Biochemist: The target is a PepSY domain-containing protein from Streptosporangiaceae, possibly just one domain of it: MGSLEKVGTAAVDAVEGSTLLSLQSENEGRLWEAQLAGPDGTEQVLEVDASGKVVSEPRVKDTGKEEKARVMAIVKDAEITFEDAVEKLSSSVKQGKIIHLSLDRYSDNLLVWDADVVGPDGTWHGVKVDAKDGTVTKNG

The starting design is a minibinder of 91 residues: MEEIREKLREILAVIENPENAKDFFKKLEYAQFLVRQLAVEMKKEGLEDAADELVRKMHDLVFELFDKPEEYKRLYAEAREVLEDALEVVQ

Predicted starting complex, target first:
């Protein structure tokens, strides 16, 4: 278990009733920008440090009804949790580091945890975990 | 700011000369990763709105190319425009 699960848990705990939508590494993993979805599809953004400490107040994104509905649908449809996705991603690239992870829909039949994973030699790998069945697809 | 401009030019070079839709998709996904990293640096320089817009536009292009691979030549032109517009903002 790396600090990423701690970061994601801290972000979700900071916003009542939320689901994690994305994490983006900043300052080489010393800081993470987290996006959260509330029950009505409202999105919020906050920062968490590497120790799992929330270091900013949540900021509400000003989005319209269509975006809120889209977010509600992807959260409802996802069957693979953030934690399950991290577990699968952690084994996807030998000694790889996850630097970005987001839940999003590529098409009606493709909802994924989409990740940037960087190997020890600095090579980028785009890795997708199917959010319905957990299938891992690597394109690098 | 010159470092940000240099990285934008690097990303333009990454997407250059797509041979077909699959080739362009690989290039564009890597460009998206680079844009995500660049956006972090842009925010440090006070360019948060520009960084967010660049990330959003790149994301939308990747998803549209996945959905409509036959449109890759048009999407390539749009990707170039997105990156060149970002260069003008940083100048």
């Amino acid at each position: 278990m790396g600090s990423l699960e701690k970061v994601g848990t801290a972000a979700v705990d900071a916003v009542e009733g939320s689901t994690l939508l994305s994490l983006q590494s900043e300052n080489e993993g010393r800081l993470w920008e987290a996006q959260l979805a509330g029950p009505d599809g409202t999105e919020q953004v906050l920062e968490v440090d590497a120790s799992g400490k929330v270091v900013s107040e949540p900021r509400v994104k000003d989005t319209g009804k269509e975006e809120k509905a889209r977010v509600m649908a992807i959260v409802k449809d996802a069957e693979i949790t953030f934690e399950d996705a991290v577990e699968k991603l952690s084994s996807s690239v030998k000694q790889g580091k996850i630097i970005h992870l987001s839940l999003d829909r590529y098409s009606d039949n493709l909802l994924v945890w989409d990740a940037d994973v960087v190997g020890p030699d600095g090579t980028w790998h785009g890795v997708k975990v199917d959010a319905k069945d957990g299938t891992v697809t690597k394109n690098g | 700011m010159e470092e940000i401009r240099e990285k934008l030019r690097e990303i333009l070079a990454v997407i250059e000369n797509p041979e077909n839709a699959k080739d362009f998709f690989k290039k564009l996904e890597y460009a998206q990763f680079l844009v995500r990293q660049l956006a972090v640096e842009m925010k440090k320089e006070g360019l948060e709105d520009a960084a967010d817009e660049l990330v959003r536009k790149m994301h939308d292009l990747v998803f549209e190319l996945f959905d409509k691979p036959e449109e890759y030549k048009r999407l390539y032109a749009e990707a170039r425009e997105v990156l060149e517009d970002a260069l003008e903002v940083v100048q």

Where do they meet?

Structural biologist: The binder's second and third helices lie mainly against the target's strands. That surface offers the rings of Tyr106 and Trp124, the acids Glu26, Glu33, Asp104 and Asp116, and the positive Lys128. Every structure and binding outcome here is computed rather than measured.

Biochemist: Which direction does binding move with Phe33→Tyr and His59→Lys in the binder?

Structural biologist: Upward, in the prediction. On helix 2, the ring at 33 stays against the target's Asp116 and Trp124 and trades Ile99 for Val118. On helix 3, Lys59 replaces histidine's hydrogen bond to the target's Asp104 with a salt bridge, though it also nears the target's positive Arg70. Either mutation could be responsible, and both enter the parent sequence, the best design so far.

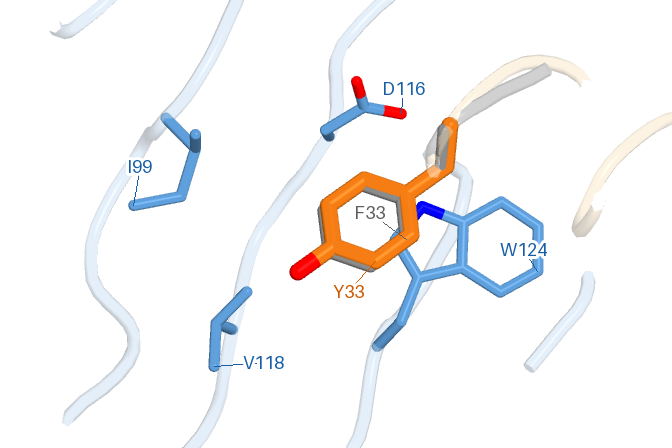
Phe33→Tyr beside the target's Ile99, Asp116, Val118 and Trp124, with the old side chain gray, the new one orange and target residues blue. These views use one predicted model apiece and draw its polar contacts as dashes; some don't hold up in repeat predictions, and the text doesn't count them.

Biochemist: Evaluate the effect of Asn20→Asp on affinity.

Structural biologist: No discernible effect is predicted. This loop position makes no lasting contact with the target as either residue, so the parent sequence stands.

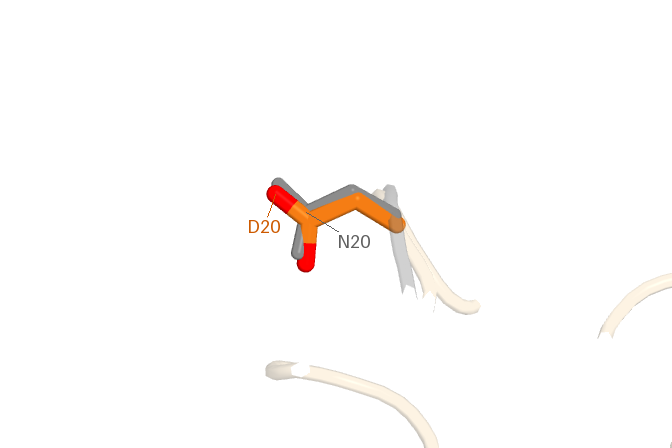
Asn20→Asp, with no target residue near enough to draw.

Biochemist: Say whether Lys43→Tyr raises binding.

Structural biologist: It doesn't; it lowers predicted binding. Lys43, on helix 2, forms a salt bridge with the target's Glu33, which tyrosine only grazes. Losing the charge pair probably explains the drop.

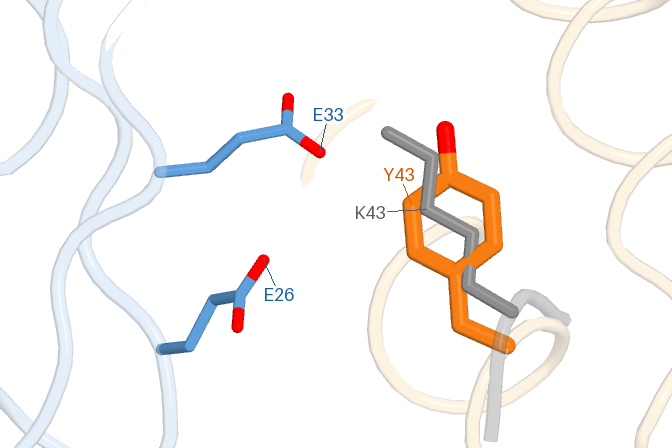
Lys43→Tyr near the target's Glu26 and Glu33.

Biochemist: What do Tyr33→Ile and Glu48→Asp do to binding?

Structural biologist: They sharply weaken modelled binding. Ile33 still meets the target's Asp116 and Trp124 but loses Val118. On helix 3, the shorter Asp48 gives up glutamate's salt bridge to the target's Arg59, along with an unfavorable approach to its Glu33. This variant alone can't apportion the loss.

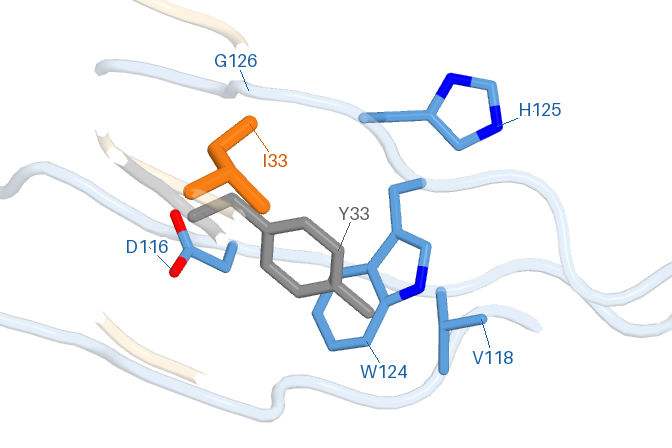
Tyr33→Ile with the target's Asp116, Val118 and Trp124.

Biochemist: Evaluate Tyr33→Ile alone: better binder, worse binder, or equivalent?

Structural biologist: A far worse binder, by prediction, so this mutation does heavy damage without Asp48. The contact with the target's Val118 disappears again. I infer that a short, branched side chain can't cover this patch as a flat ring does.

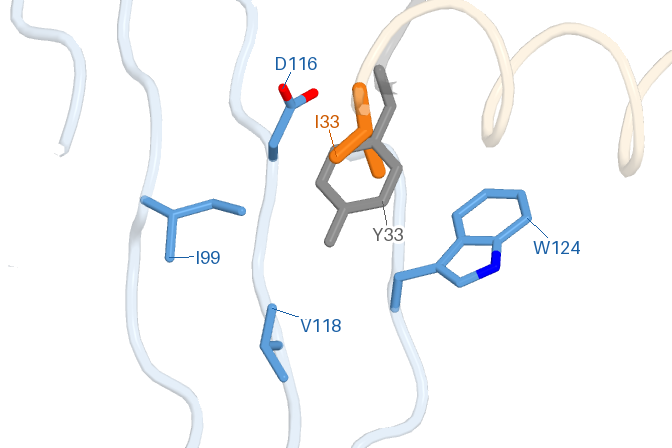
Tyr33→Ile with the target's Ile99, Asp116, Val118 and Trp124.

Biochemist: Could Glu29→Phe with Gln32→Glu give the binder a tighter hold?

Structural biologist: No, a much looser hold is predicted. In the parent sequence, Glu29 on helix 2 rests against the target's Trp124, pairs with its Lys128 and hydrogen-bonds to its Asn139, while Gln32 just brushes its Tyr106. Phenylalanine can't make those polar links, but the variant has no reliable placement on the target, so I can't describe new contacts or separate the mutations.

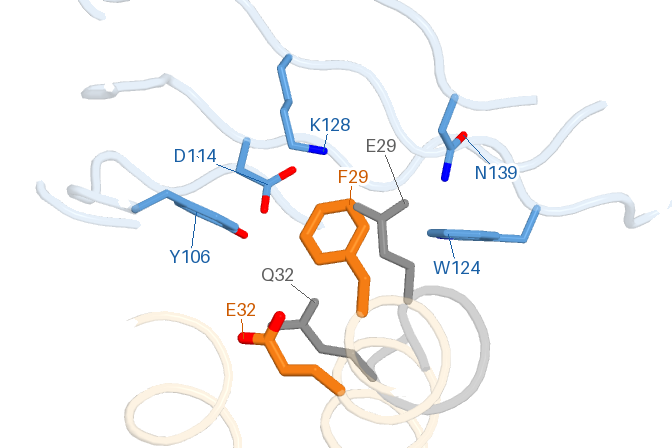
Glu29→Phe and Gln32→Glu near the target's Tyr106, Trp124, Lys128 and Asn139.

Biochemist: Which way does binding move with Tyr30→Ile?

Structural biologist: Downward, in the model. Both side chains reach from helix 2 to the target's Trp124, but the binder's Tyr33 shifts from the target's Val118 to Ile99. Tyrosine may fit Trp124 in a way that also seats the neighboring ring.

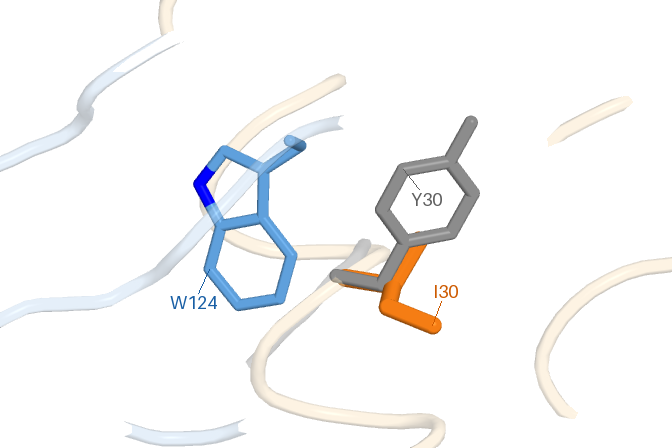
Tyr30→Ile beside the target's Trp124.

Biochemist: How does Lys43→Glu affect affinity?

Structural biologist: Predicted affinity decreases. The salt bridge gives way to a negative charge near the target's Glu26 and Glu33. Taken with the tyrosine result, this suggests that the acidic patch favors a positive partner.

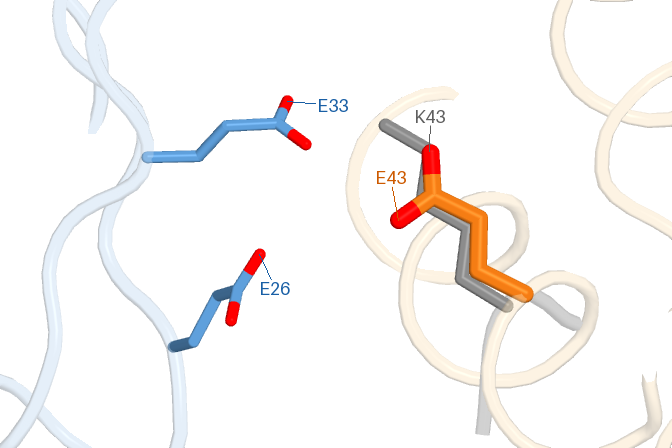
Lys43→Glu near the target's Glu26 and Glu33.

Biochemist: Do Tyr30→Phe and Lys44→Asn raise binding?

Structural biologist: They don't; they lower computed binding. Phe30 still lies against the target's Trp124, without tyrosine's hydroxyl. On helix 2, Lys44's hydrogen bond to the target's Asn27 dwindles to a glancing contact, and the binder's Glu48 loses its bridge to the target's Arg59. Either mutation could be costly.

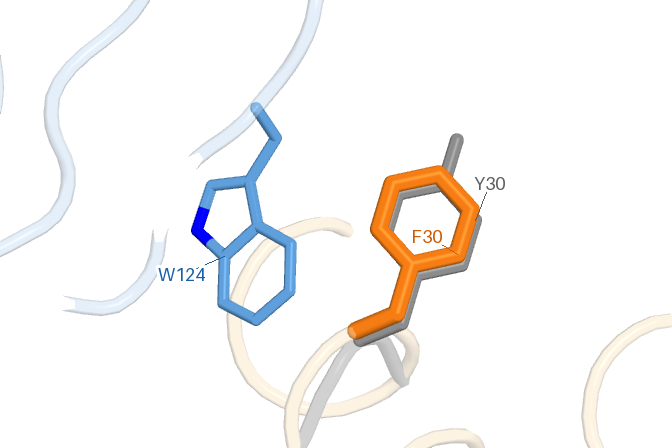
Tyr30→Phe beside the target's Trp124.

Biochemist: What do Lys22→Glu and Tyr33→Phe do to binding?

Structural biologist: Nothing notable; predicted binding holds steady, and the parent sequence stays. Position 22 on helix 2 makes no stable target contact either way. Phe33 keeps the target's Asp116, Val118 and Trp124 and adds Ile99. The ring seems to matter more than the hydroxyl, which hints that Lys59 supplied the first variant's gain.

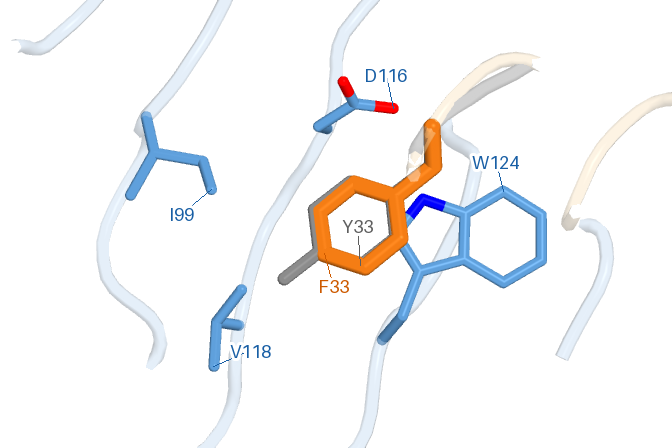
Tyr33→Phe among the target's Ile99, Asp116, Val118 and Trp124.

Biochemist: Evaluate Tyr30→Trp: better, worse, or equivalent?

Structural biologist: A worse binder, as modelled. Trp30 still meets the target's Trp124, but the binder's Glu29 loses its contact with that residue, and Tyr33 loses the target's Val118. The bulkier ring may disturb its neighbors.

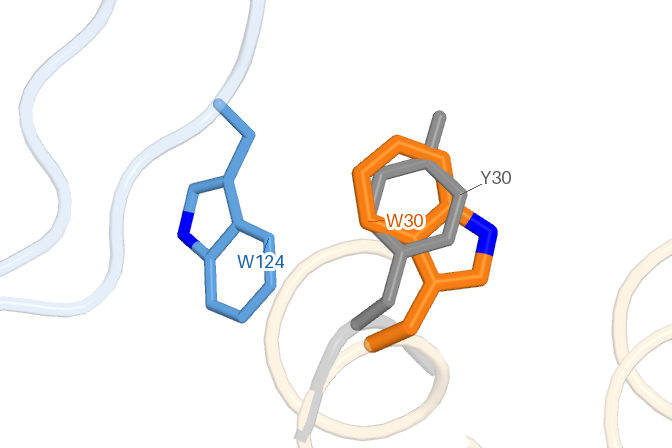
Tyr30→Trp beside the target's Trp124.

Biochemist: Could Arg36→Ala tighten the hold?

Structural biologist: No, the expected hold is far looser. Arg36, on helix 2, lies against the target's His100 and forms salt bridges with its Asp114 and Asp116. Alanine loses all of that and only skims the target's Gln24. Arginine's reach and broad, positively charged tip appear well suited to these acids.

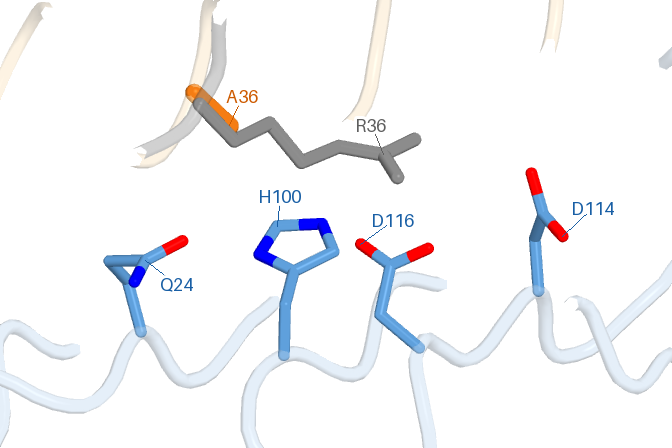
Arg36→Ala with the target's Gln24, His100, Asp114 and Asp116.

Biochemist: Which direction does binding move with Phe63→Ile?

Structural biologist: Upward, by prediction, and this variant becomes the parent sequence. On helix 3, phenylalanine touches the target's Asp104, Arg105 and Tyr106, whereas isoleucine touches only Tyr106. The binder's Lys59 also no longer sits close to the target's Arg70. A smaller side chain may let the helix settle better, though the contacts alone don't establish why.

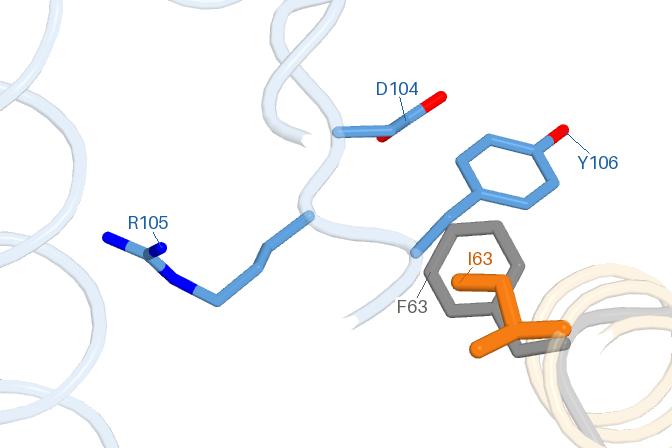
Phe63→Ile beside the target's Asp104, Arg105 and Tyr106.

Biochemist: Evaluate the effect of Asp52→Glu on affinity.

Structural biologist: No discernible change in computed affinity, so it isn't kept. Asp52 on helix 3 has no regular partner, while the longer glutamate forms a salt bridge with the target's Arg59. The binder's Glu48 already pairs with that arginine, so another bridge may add little.

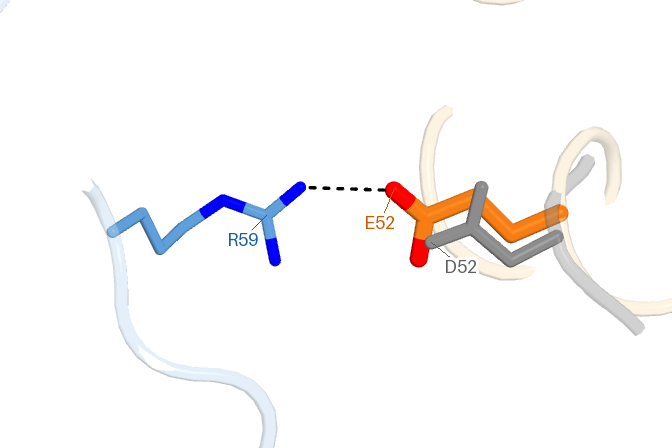
Asp52→Glu near the target's Arg59.

Biochemist: Say whether Tyr30→Trp with Tyr33→Phe raises binding.

Structural biologist: It doesn't; predicted binding falls. Both rings touch the target's Trp124, but Phe33 trades the target's Val118 for Ile99, and the binder's Glu29 again loses its packing against Trp124. Trp30 is the likelier cause, since it hurts alone and Phe33 is tolerated in another variant.

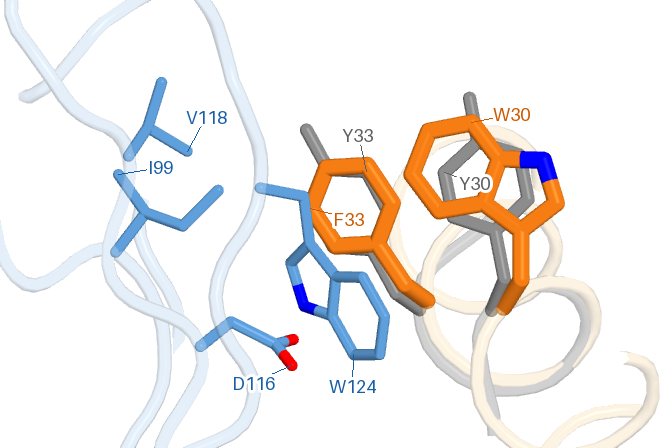
Tyr33→Phe and Tyr30→Trp with the target's Ile99, Asp116, Val118 and Trp124.

Biochemist: What do Glu10→Thr and Met58→Ile do to binding?

Structural biologist: Nothing notable in the prediction, and neither is kept. These positions, on helices 1 and 3, have no persistent contact with the target before or after.

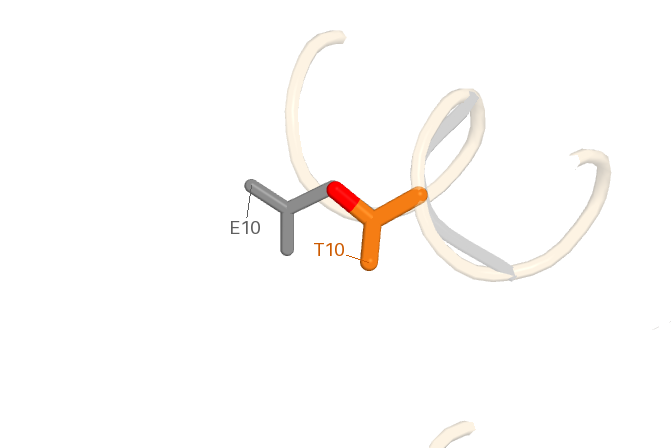
Glu10→Thr, with no target residue within drawing range.

Biochemist: Evaluate Glu29→Val with Tyr33→Arg: better, worse, or equivalent?

Structural biologist: A much worse predicted binder, with no dependable docked arrangement from which to read contacts. Valine can't reproduce glutamate's links to the target's Lys128 and Asn139, and arginine replaces the ring that covers its Val118 and Trp124. Both losses are plausible causes.

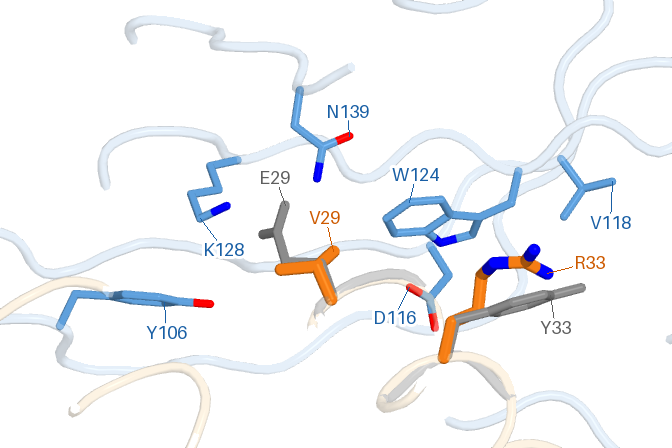
Tyr33→Arg and Glu29→Val, laid onto the earlier design's pose, near the target's Val118, Trp124, Lys128 and Asn139.

Biochemist: Could Glu29→Lys with Tyr30→Arg give a tighter hold?

Structural biologist: No, a looser one is modelled. Both positions still touch the target's Trp124. Lys29 gives up the target's Lys128 and Asn139 for a salt bridge to its Asp114 and a hydrogen bond to its Tyr106. The new links evidently don't compensate, though either mutation could account for the loss.

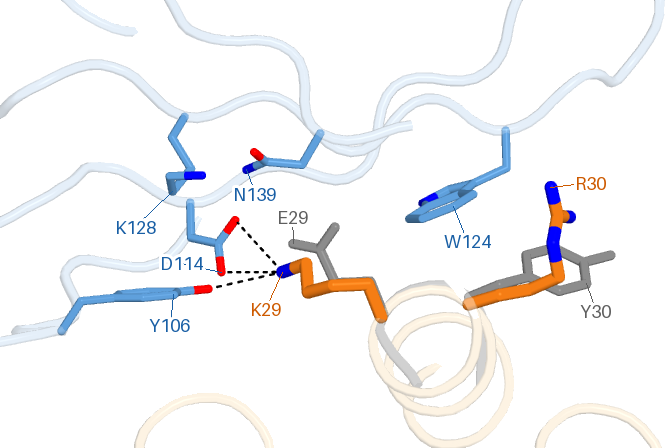
Glu29→Lys and Tyr30→Arg with the target's Tyr106, Asp114, Trp124, Lys128 and Asn139.

Biochemist: Which way does binding move with Phe25→Tyr?

Structural biologist: Nowhere; predicted binding stays flat, and the parent sequence is unchanged. Phe25 on helix 2 has no sustained target contact, while tyrosine hydrogen-bonds to the target's Lys128. The bond may be too exposed to water to count for much.

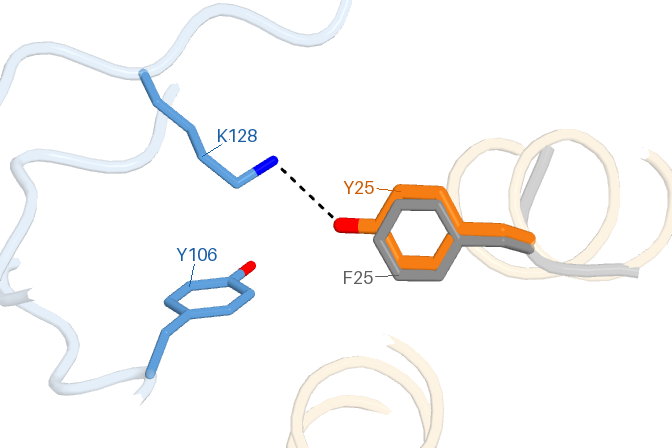
Phe25→Tyr near the target's Tyr106 and Lys128.

Biochemist: Which design is best overall?

Structural biologist: The one carrying Phe33→Tyr, His59→Lys and Phe63→Ile. It has a confidently modelled interface and far better predicted binding than the starting design.

Its sequence is: MEEIREKLREILAVIENPENAKDFFKKLEYAQYLVRQLAVEMKKEGLEDAADELVRKMKDLVIELFDKPEEYKRLYAEAREVLEDALEVVQ

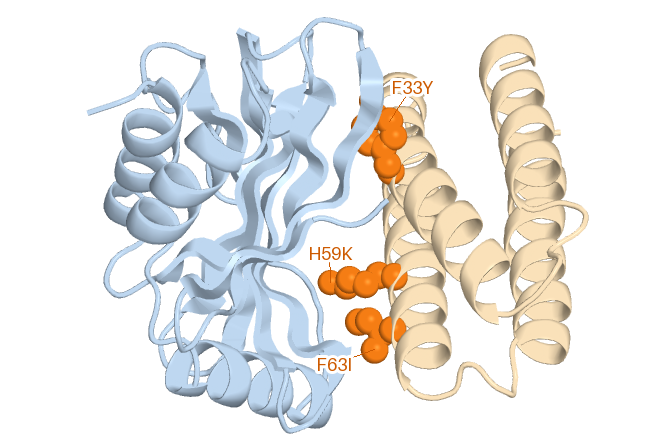
The final complex, with the target pale blue, the binder pale orange and the side chains that differ from the start as orange spheres.

Biochemist: What does this target want from a binder?

Structural biologist: On helix 2, the predictions favor tyrosine or phenylalanine at 33, over the target's Val118 and Trp124, and tyrosine at 30, also against Trp124. They favor Arg36 facing the target's His100 and Asp116, and Lys43 facing its Glu33. Glu29, linked to the target's Lys128 and Asn139, looks worth keeping, although it is never changed alone.

On helix 3, they favor isoleucine over phenylalanine at 63, against the target's Tyr106, and probably lysine at 59, paired with its Asp104. The binder's Val40 and Phe66 also pack against the target but go untested.

The predictions argue against isoleucine at 33, either isoleucine or tryptophan at 30, and removing the positive side chains at 36 or 43. Extra polar links from 25 or 52 bring no predicted gain, so a new contact is not enough by itself.